# Reading a nanobody interface with an ASCH domain protein

The target was an ASCH domain-containing protein from Caudoviricetes: MMKALSIRQPWAWLIVQGYKKIENRTWDTKKRGRFLVHASSKRPSDHDMQAAKEICDSLNIALPEKQEFVLGSIVGYATVCGTVTQSDDPFFFGPVGIQLKDCRAVEPIRFKGALSFFNTPYCVIGGKVVQSPRC

The starting binder was a nanobody (VHH): QLQLVESGGGLVQAGGSMRLSCAASGTDRILLMGWHRQAPGKQRELVARIVRRLTFYDDSVKGRFTISRDNTKNTVYLQMNSLKVEDTAVYYCAALAFPSGSYSTFTMYWGQGTQVTVSS

Here is the predicted structure of the unmutated complex.
Amino acid sequence: MMKALSIRQPWAWLIVQGYKKIENRTWDTKKRGRFLVHASSKRPSDHDMQAAKEICDSLNIALPEKQEFVLGSIVGYATVCGTVTQSDDPFFFGPVGIQLKDCRAVEPIRFKGALSFFNTPYCVIGGKVVQSPRC
Amino acid sequence: QLQLVESGGGLVQAGGSMRLSCAASGTDRILLMGWHRQAPGKQRELVARIVRRLTFYDDSVKGRFTISRDNTKNTVYLQMNSLKVEDTAVYYCAALAFPSGSYSTFTMYWGQGTQVTVSS
Repeated sequence: MMKALSIRQPWAWLIVQGYKKIENRTWDTKKRGRFLVHASSKRPSDHDMQAAKEICDSLNIALPEKQEFVLGSIVGYATVCGTVTQSDDPFFFGPVGIQLKDCRAVEPIRFKGALSFFNTPYCVIGGKVVQSPRC
Repeated sequence: QLQLVESGGGLVQAGGSMRLSCAASGTDRILLMGWHRQAPGKQRELVARIVRRLTFYDDSVKGRFTISRDNTKNTVYLQMNSLKVEDTAVYYCAALAFPSGSYSTFTMYWGQGTQVTVSS
């Protein structure tokens, strides 16, 4: 059983594409290891889209249009490798940054989100998100 | 709240140099600052941006313009060298910031603009 974290678009997309390697939260965590990236069902805000576009332009990243993002779904996985309260990463807004590595996109799986890290019936086998008795 | 005040614009001959300044004041936490410009009859376009240590330049100014920030004064600069007539525009300072006490909402702030005119 792999835990997931719900992340609002466009930030979830940026993570699973490997561009954004830090997730911002108001809380710290001892969680380490792989988790599923869940794209929140909330539509991206105009302010978040503007912030993402400013950063993406600086990094030469082609950001999709607001309406193109997948919502309410598991969209990939990443690995928590630490947390920080200061960072030079352009995607660090704070106050806590959850540091990520090994970010990958997967075929979306519709799933209801929850607060914080939450349980799912899924795991990752061969780079794919699957529901298996061996999870 | 954040207020942005530009200075340093004016008239300069082609091939010359000019330095723009933008001082930010207020309580908002600034994520990034940058410069945009709007030439007559054109849309406002990004010129340069700085976020932390990362800088970005539009291709038309790369190698000629340098953005920098003085963290002690919360001020951003645009050093413009080898100026061309096509650099003539109103230059706007911009900042993307978190309102005081917010961690989930960004606000874009604009200065009033400063005219840069490059004569041949």

The site combined a target helix, carrying A51, I55 and the acidic E54 and D57, with a loop presenting D88, P90 and F93. The nanobody's CDR1, CDR2 and CDR3 loops each reached both features. Residues are numbered sequentially along each chain, not by an antibody scheme. All structures and changes in binding came from computation, not experiment.

## Along the helix and the neighbouring loop

The first candidate carried M108Q, replacing a CDR3 methionine that rested against target E54. Predicted affinity decreased, and the complex could not be modelled reliably. Glutamine may have given up nonpolar packing without offering a charge to attract the glutamate.

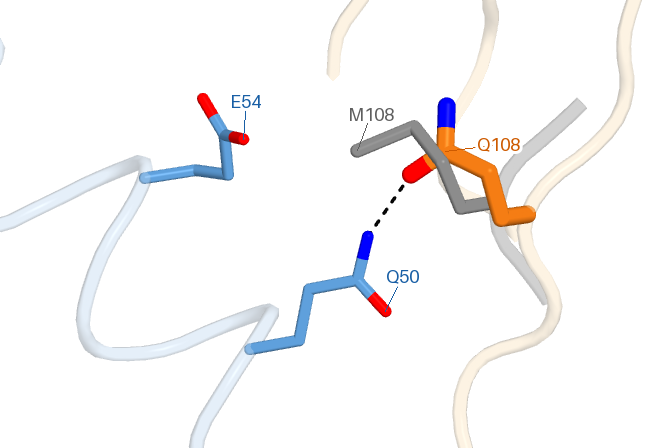
Binder M108Q is shown near target Q50 and E54, with the old side chain gray, the new one orange and target residues blue. Here and below, any dashes link polar atoms that lie close in one sampled model; a bond that most other predictions lack is treated as absent in the text.

R53K and F106K came together. Binder R53 had formed a salt bridge with target D88, while F106 lay against target A51 and F93 and hydrogen-bonded through its backbone to H47. Computed binding went down relative to the start. With no dependable pose, the cause remained open, although exchanging an aromatic ring for a charge was the more drastic change.

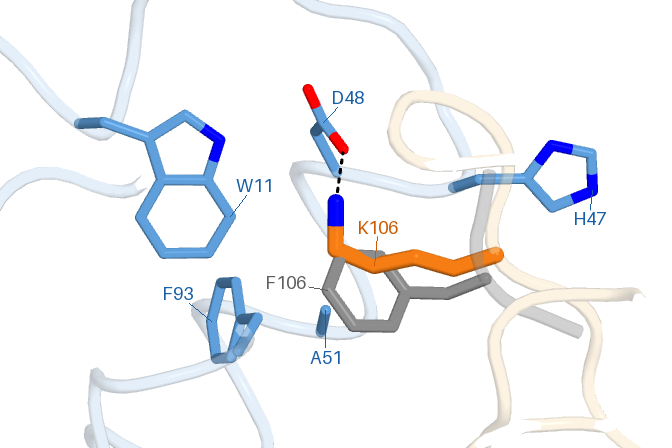
Binder F106K is shown among target W11, H47, D48, A51 and F93.

The next candidate paired L31M, at a CDR1 leucine touching target I55 and F93, with T55S, at a CDR2 position lacking a steady partner. The predicted effect was negative. The binder's placement was uncertain, so contacts could not explain the loss.

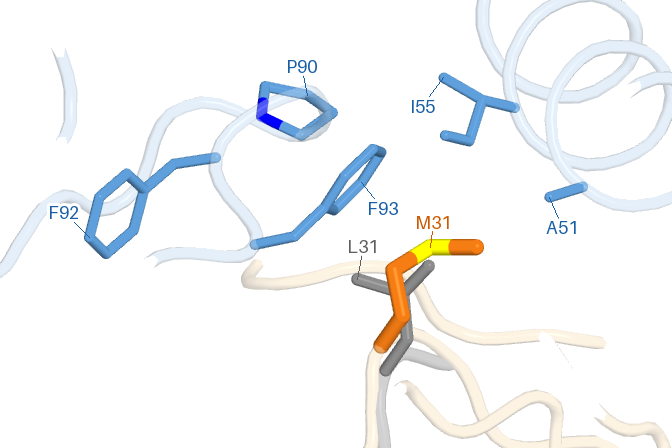
Binder L31M is shown beside target I55, F92 and F93.

V51W and L96Y enlarged two aliphatic residues: V51 in CDR2, which met target P90, and L96 in CDR3, which met target A51. The result was a predicted loss. No trustworthy structure emerged, but one or both rings may have been too bulky.

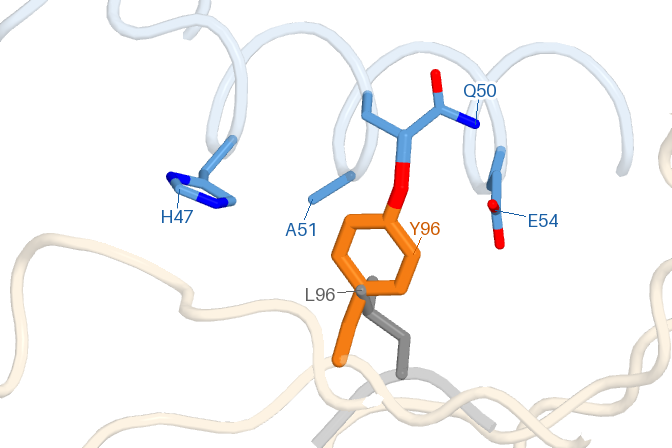
Binder L96Y is shown with target H47, Q50, A51 and E54.

L32Y altered a CDR1 leucine lying against target E54, and T55L accompanied it at the unengaged CDR2 position. Predicted affinity fell, leaving the starting design as the running best. Crowding by tyrosine was plausible, though the pose was too uncertain to show it.

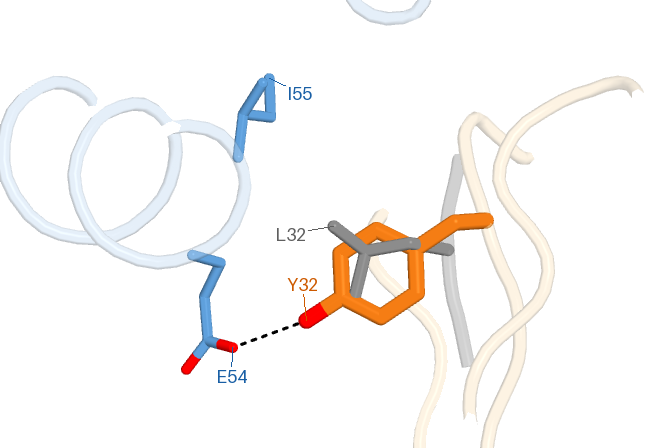
Binder L32Y is shown next to target E54 and I55.

## CDR2 between the helix end and the loop

F56K replaced a binder phenylalanine that leaned on target D57 and S58. Computed binding went up, and this candidate became the running best. The lysine only grazed D57, but contacts shifted elsewhere: binder R29, L31 and L96 reached target G94, A51 and Q50, respectively. Meanwhile, binder V51 left target P90, Y103 left P95, and R52 lost its hydrogen bond to the F92 backbone. A positive charge probably suited this acidic neighbourhood, although no salt bridge from K56 accounted for the gain.

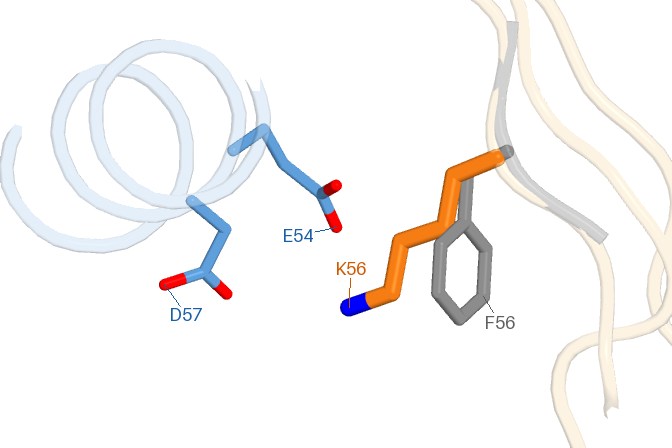
Binder F56K is shown near target E54 and D57, with the old binder laid onto the new pose.

R52K and L54I were then made together. Binder R52 had packed and formed a salt bridge with target D88, also hydrogen-bonding to the S87 and D88 backbones; binder L54 touched target S58. Predicted affinity increased greatly, and both substitutions were carried forward.

K52 lay along target D88 and D89 and bonded to the S87 and F92 backbones, while I54 spread across target S58, L59 and P90. Binder V51 regained target P90, and target D57 acquired a salt bridge from binder R49 and a backbone hydrogen bond from K56. These conservative changes seemed to seat CDR2 better as a whole, but neither could be credited alone.

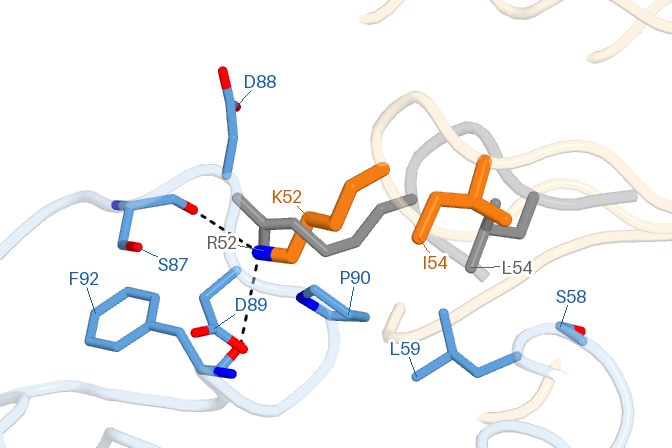
Binder R52K and L54I are shown with target S58, L59, S87, D88, D89, P90 and F92.

## CDR3 and CDR1 around the helix and target F93

G101E and F106R introduced charges into CDR3, where G101 had brushed target T26 and F106 rested on target A51 and F93. The predicted effect was strongly negative, and neither was kept. E101 still scarcely met T26. R106 touched target W11, A51 and F93, bonded through its backbone to H47 and formed a salt bridge with D48. Those added contacts did not explain the loss; the cost of stripping water from a charge beside aromatic residues may have outweighed them, or E101 may have contributed.

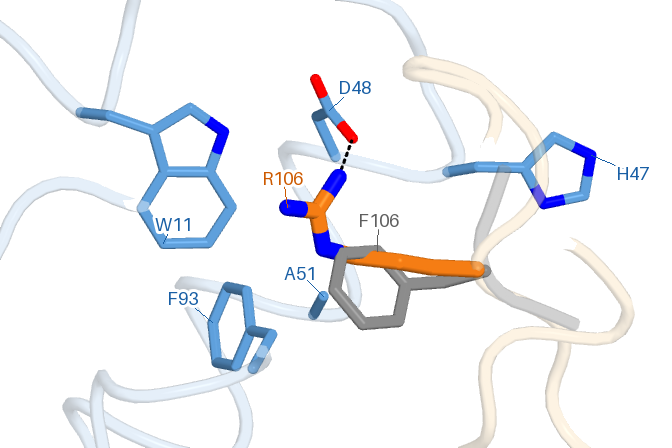
Binder F106R is shown among target W11, H47, D48, A51 and F93.

M108K changed the binder methionine that, in the running best, lay against target Q50. It brought a predicted gain and was retained. K108 formed a salt bridge with target E54, and binder T105 picked up target H47. Since neutral glutamine had fared poorly here, albeit in an earlier background, the benefit probably came from charge rather than polarity alone.

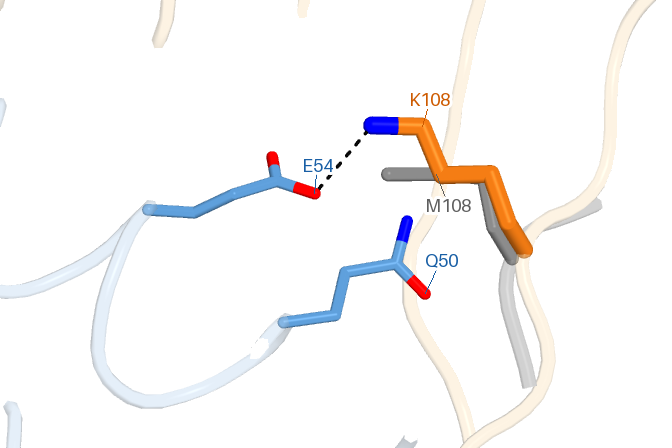
Binder M108K is shown beside target Q50 and E54.

The next candidate combined L31I, F98M and Y103L. Binder L31 had touched target I55 and F93, F98 also met F93, and Y103 met target T26. Computed binding rose, making this the running best. I31 and M98 both held F93, though I31 no longer reached I55, and L103 settled along target N24, R25 and T26. Binder F106 added target W11 and D48, while K52 lost its bond to the target S87 backbone. Smaller side chains may have let CDR3 fit more closely, but the substitutions were not tested separately.

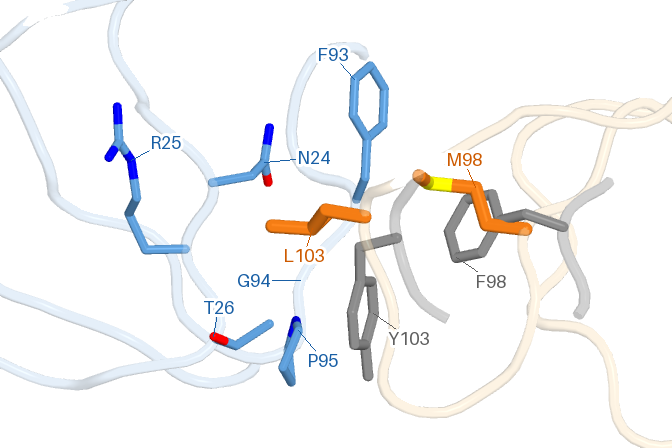
Binder Y103L and F98M are shown with target N24, R25, T26 and F93.

## Around target E54 and its flanks

V51I and L96Y revisited the binder residues touching target P90 and A51, respectively. Predicted affinity decreased, so the pair was dropped. I51 additionally reached target I55, and Y96 extended to Q50 and E54. Despite other new contacts, binder L32 lost target E54, K56 lost its packing against D57, and K52 traded the D89 backbone for that of S87. Extra bulk may have displaced useful neighbours, consistent with the earlier enlargement of these positions.

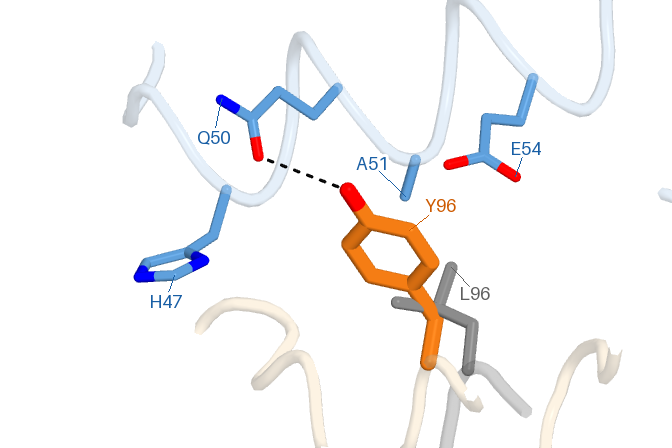
Binder L96Y is shown against target H47, Q50, A51 and E54.

R49Q was paired with V51M. Binder R49 had formed salt bridges with target E54 and D57, packed against E54, and hydrogen-bonded to its backbone and to S58; V51 touched target P90. Computed binding dropped sharply, and the running best stood. Q49 preserved the hydrogen bonds but not the salt bridges, while M51 reached target I55, L59 and P90. Binder K56 also lost its salt bridge to D57, and K52 its bonds to the target loop's backbone. Lost charge pairing was a likely cause, though methionine could also have disturbed CDR2.

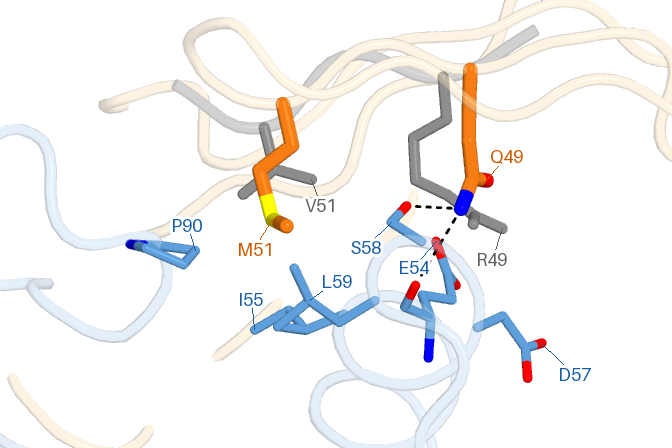
Binder R49Q and V51M are shown with target E54, I55, D57, S58, L59 and P90.

R49S, F106R and K108T changed the binder residues paired with target E54 and D57, along with the ring nestled among target W11, H47, D48, A51 and F93. A large predicted loss followed, and none was kept. No reliable pose was found. Removing positive charges from beside the acidic helix probably mattered, but its effect could not be separated from replacing the ring.

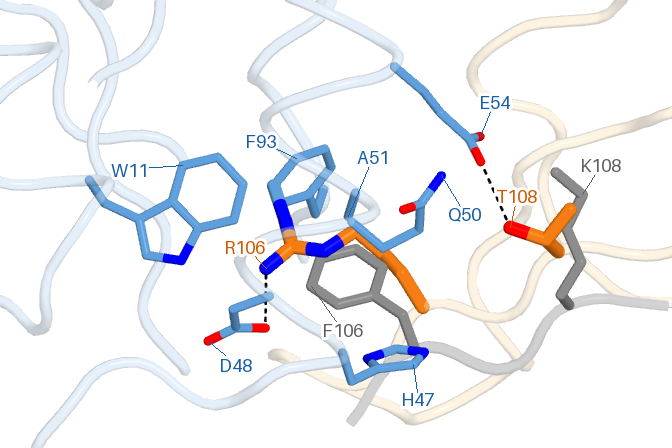
Binder F106R and K108T are shown near target W11, D48, E54 and F93.

K52R and L96I came next. Binder K52 had rested on target D88 and bonded to the D89 and F92 backbones, while L96 touched target A51. Predicted affinity was essentially unchanged, so the running best remained. R52 kept those contacts and added the target S87 backbone, and I96 added Q50 and E54, but binder K56 lost its packing against D57. Arginine's apparent acceptability hinted that L54I had mattered in the earlier pair, although offsetting effects were possible.

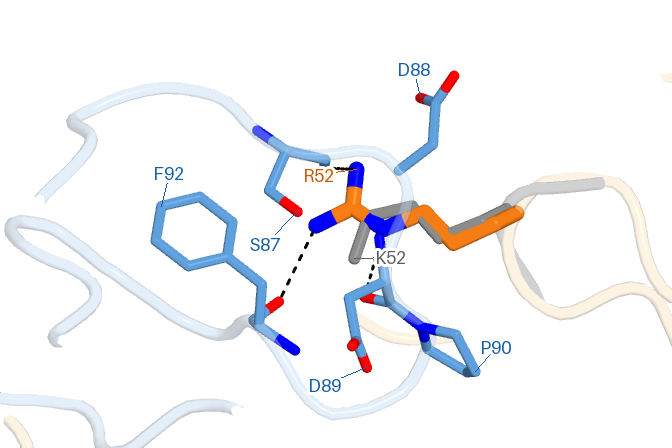
Binder K52R is shown beside target S87, D88, D89, P90 and F92.

L96D and F106Y altered the binder leucine on target A51 and the phenylalanine beside target W11 and F93. Computed binding went down steeply, and the candidate was set aside. Y106 preserved the phenylalanine's contacts, whereas D96 placed a negative charge near target E54, which lost its salt bridge to binder R49. Repulsion was the likelier explanation, though a cost from the tyrosine hydroxyl could not be excluded.

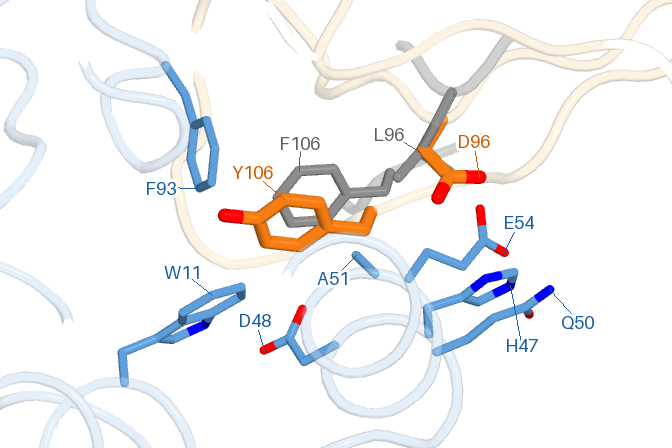
Binder F106Y and L96D are shown with target W11, A51, E54 and F93.

## The whole interface

The overall best design carried L31I, R52K, L54I, F56K, F98M, Y103L and M108K. Its predicted binding was far better than that of the start, and its interface was modelled with confidence.

Its sequence was: QLQLVESGGGLVQAGGSMRLSCAASGTDRIILMGWHRQAPGKQRELVARIVKRITKYDDSVKGRFTISRDNTKNTVYLQMNSLKVEDTAVYYCAALAMPSGSLSTFTKYWGQGTQVTVSS

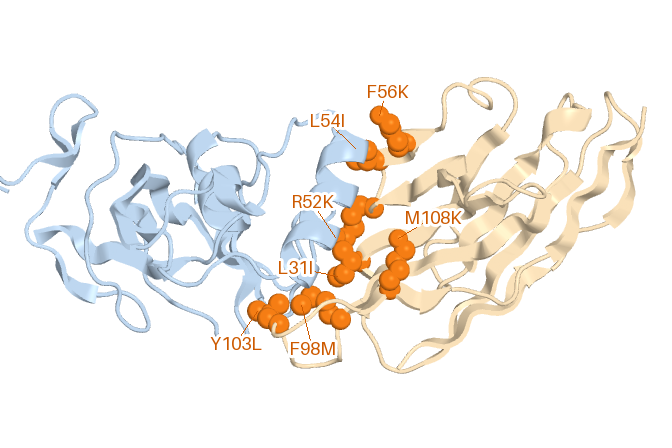
The final complex is shown with the target pale blue, the binder pale orange and side chains that differ from the start as orange spheres.

The predictions favored positive binder side chains facing the target's acids: R49 at E54 and D57, K56 at D57, K108 at E54, and R53 at D88. The lysines at 56 and 108 had the clearest support, each having been introduced alone. At binder position 52, either lysine or arginine could hydrogen-bond to the target loop's backbone.

Around these charges, the predictions favored moderately sized nonpolar binder residues: I31 and M98 on target F93, L32 on E54, V51 on P90, I54 on S58 and L59, L96 on A51, and L103 along N24 to T26. Phenylalanine remained the preferred residue at binder position 106, although its replacements always came with other substitutions. The changes to avoid, mostly inferred from combined substitutions, were removing the positive charge at binder position 49 or 108, placing an acid at 96, putting a charge at 106, and adding bulk at 32, 51 or 96.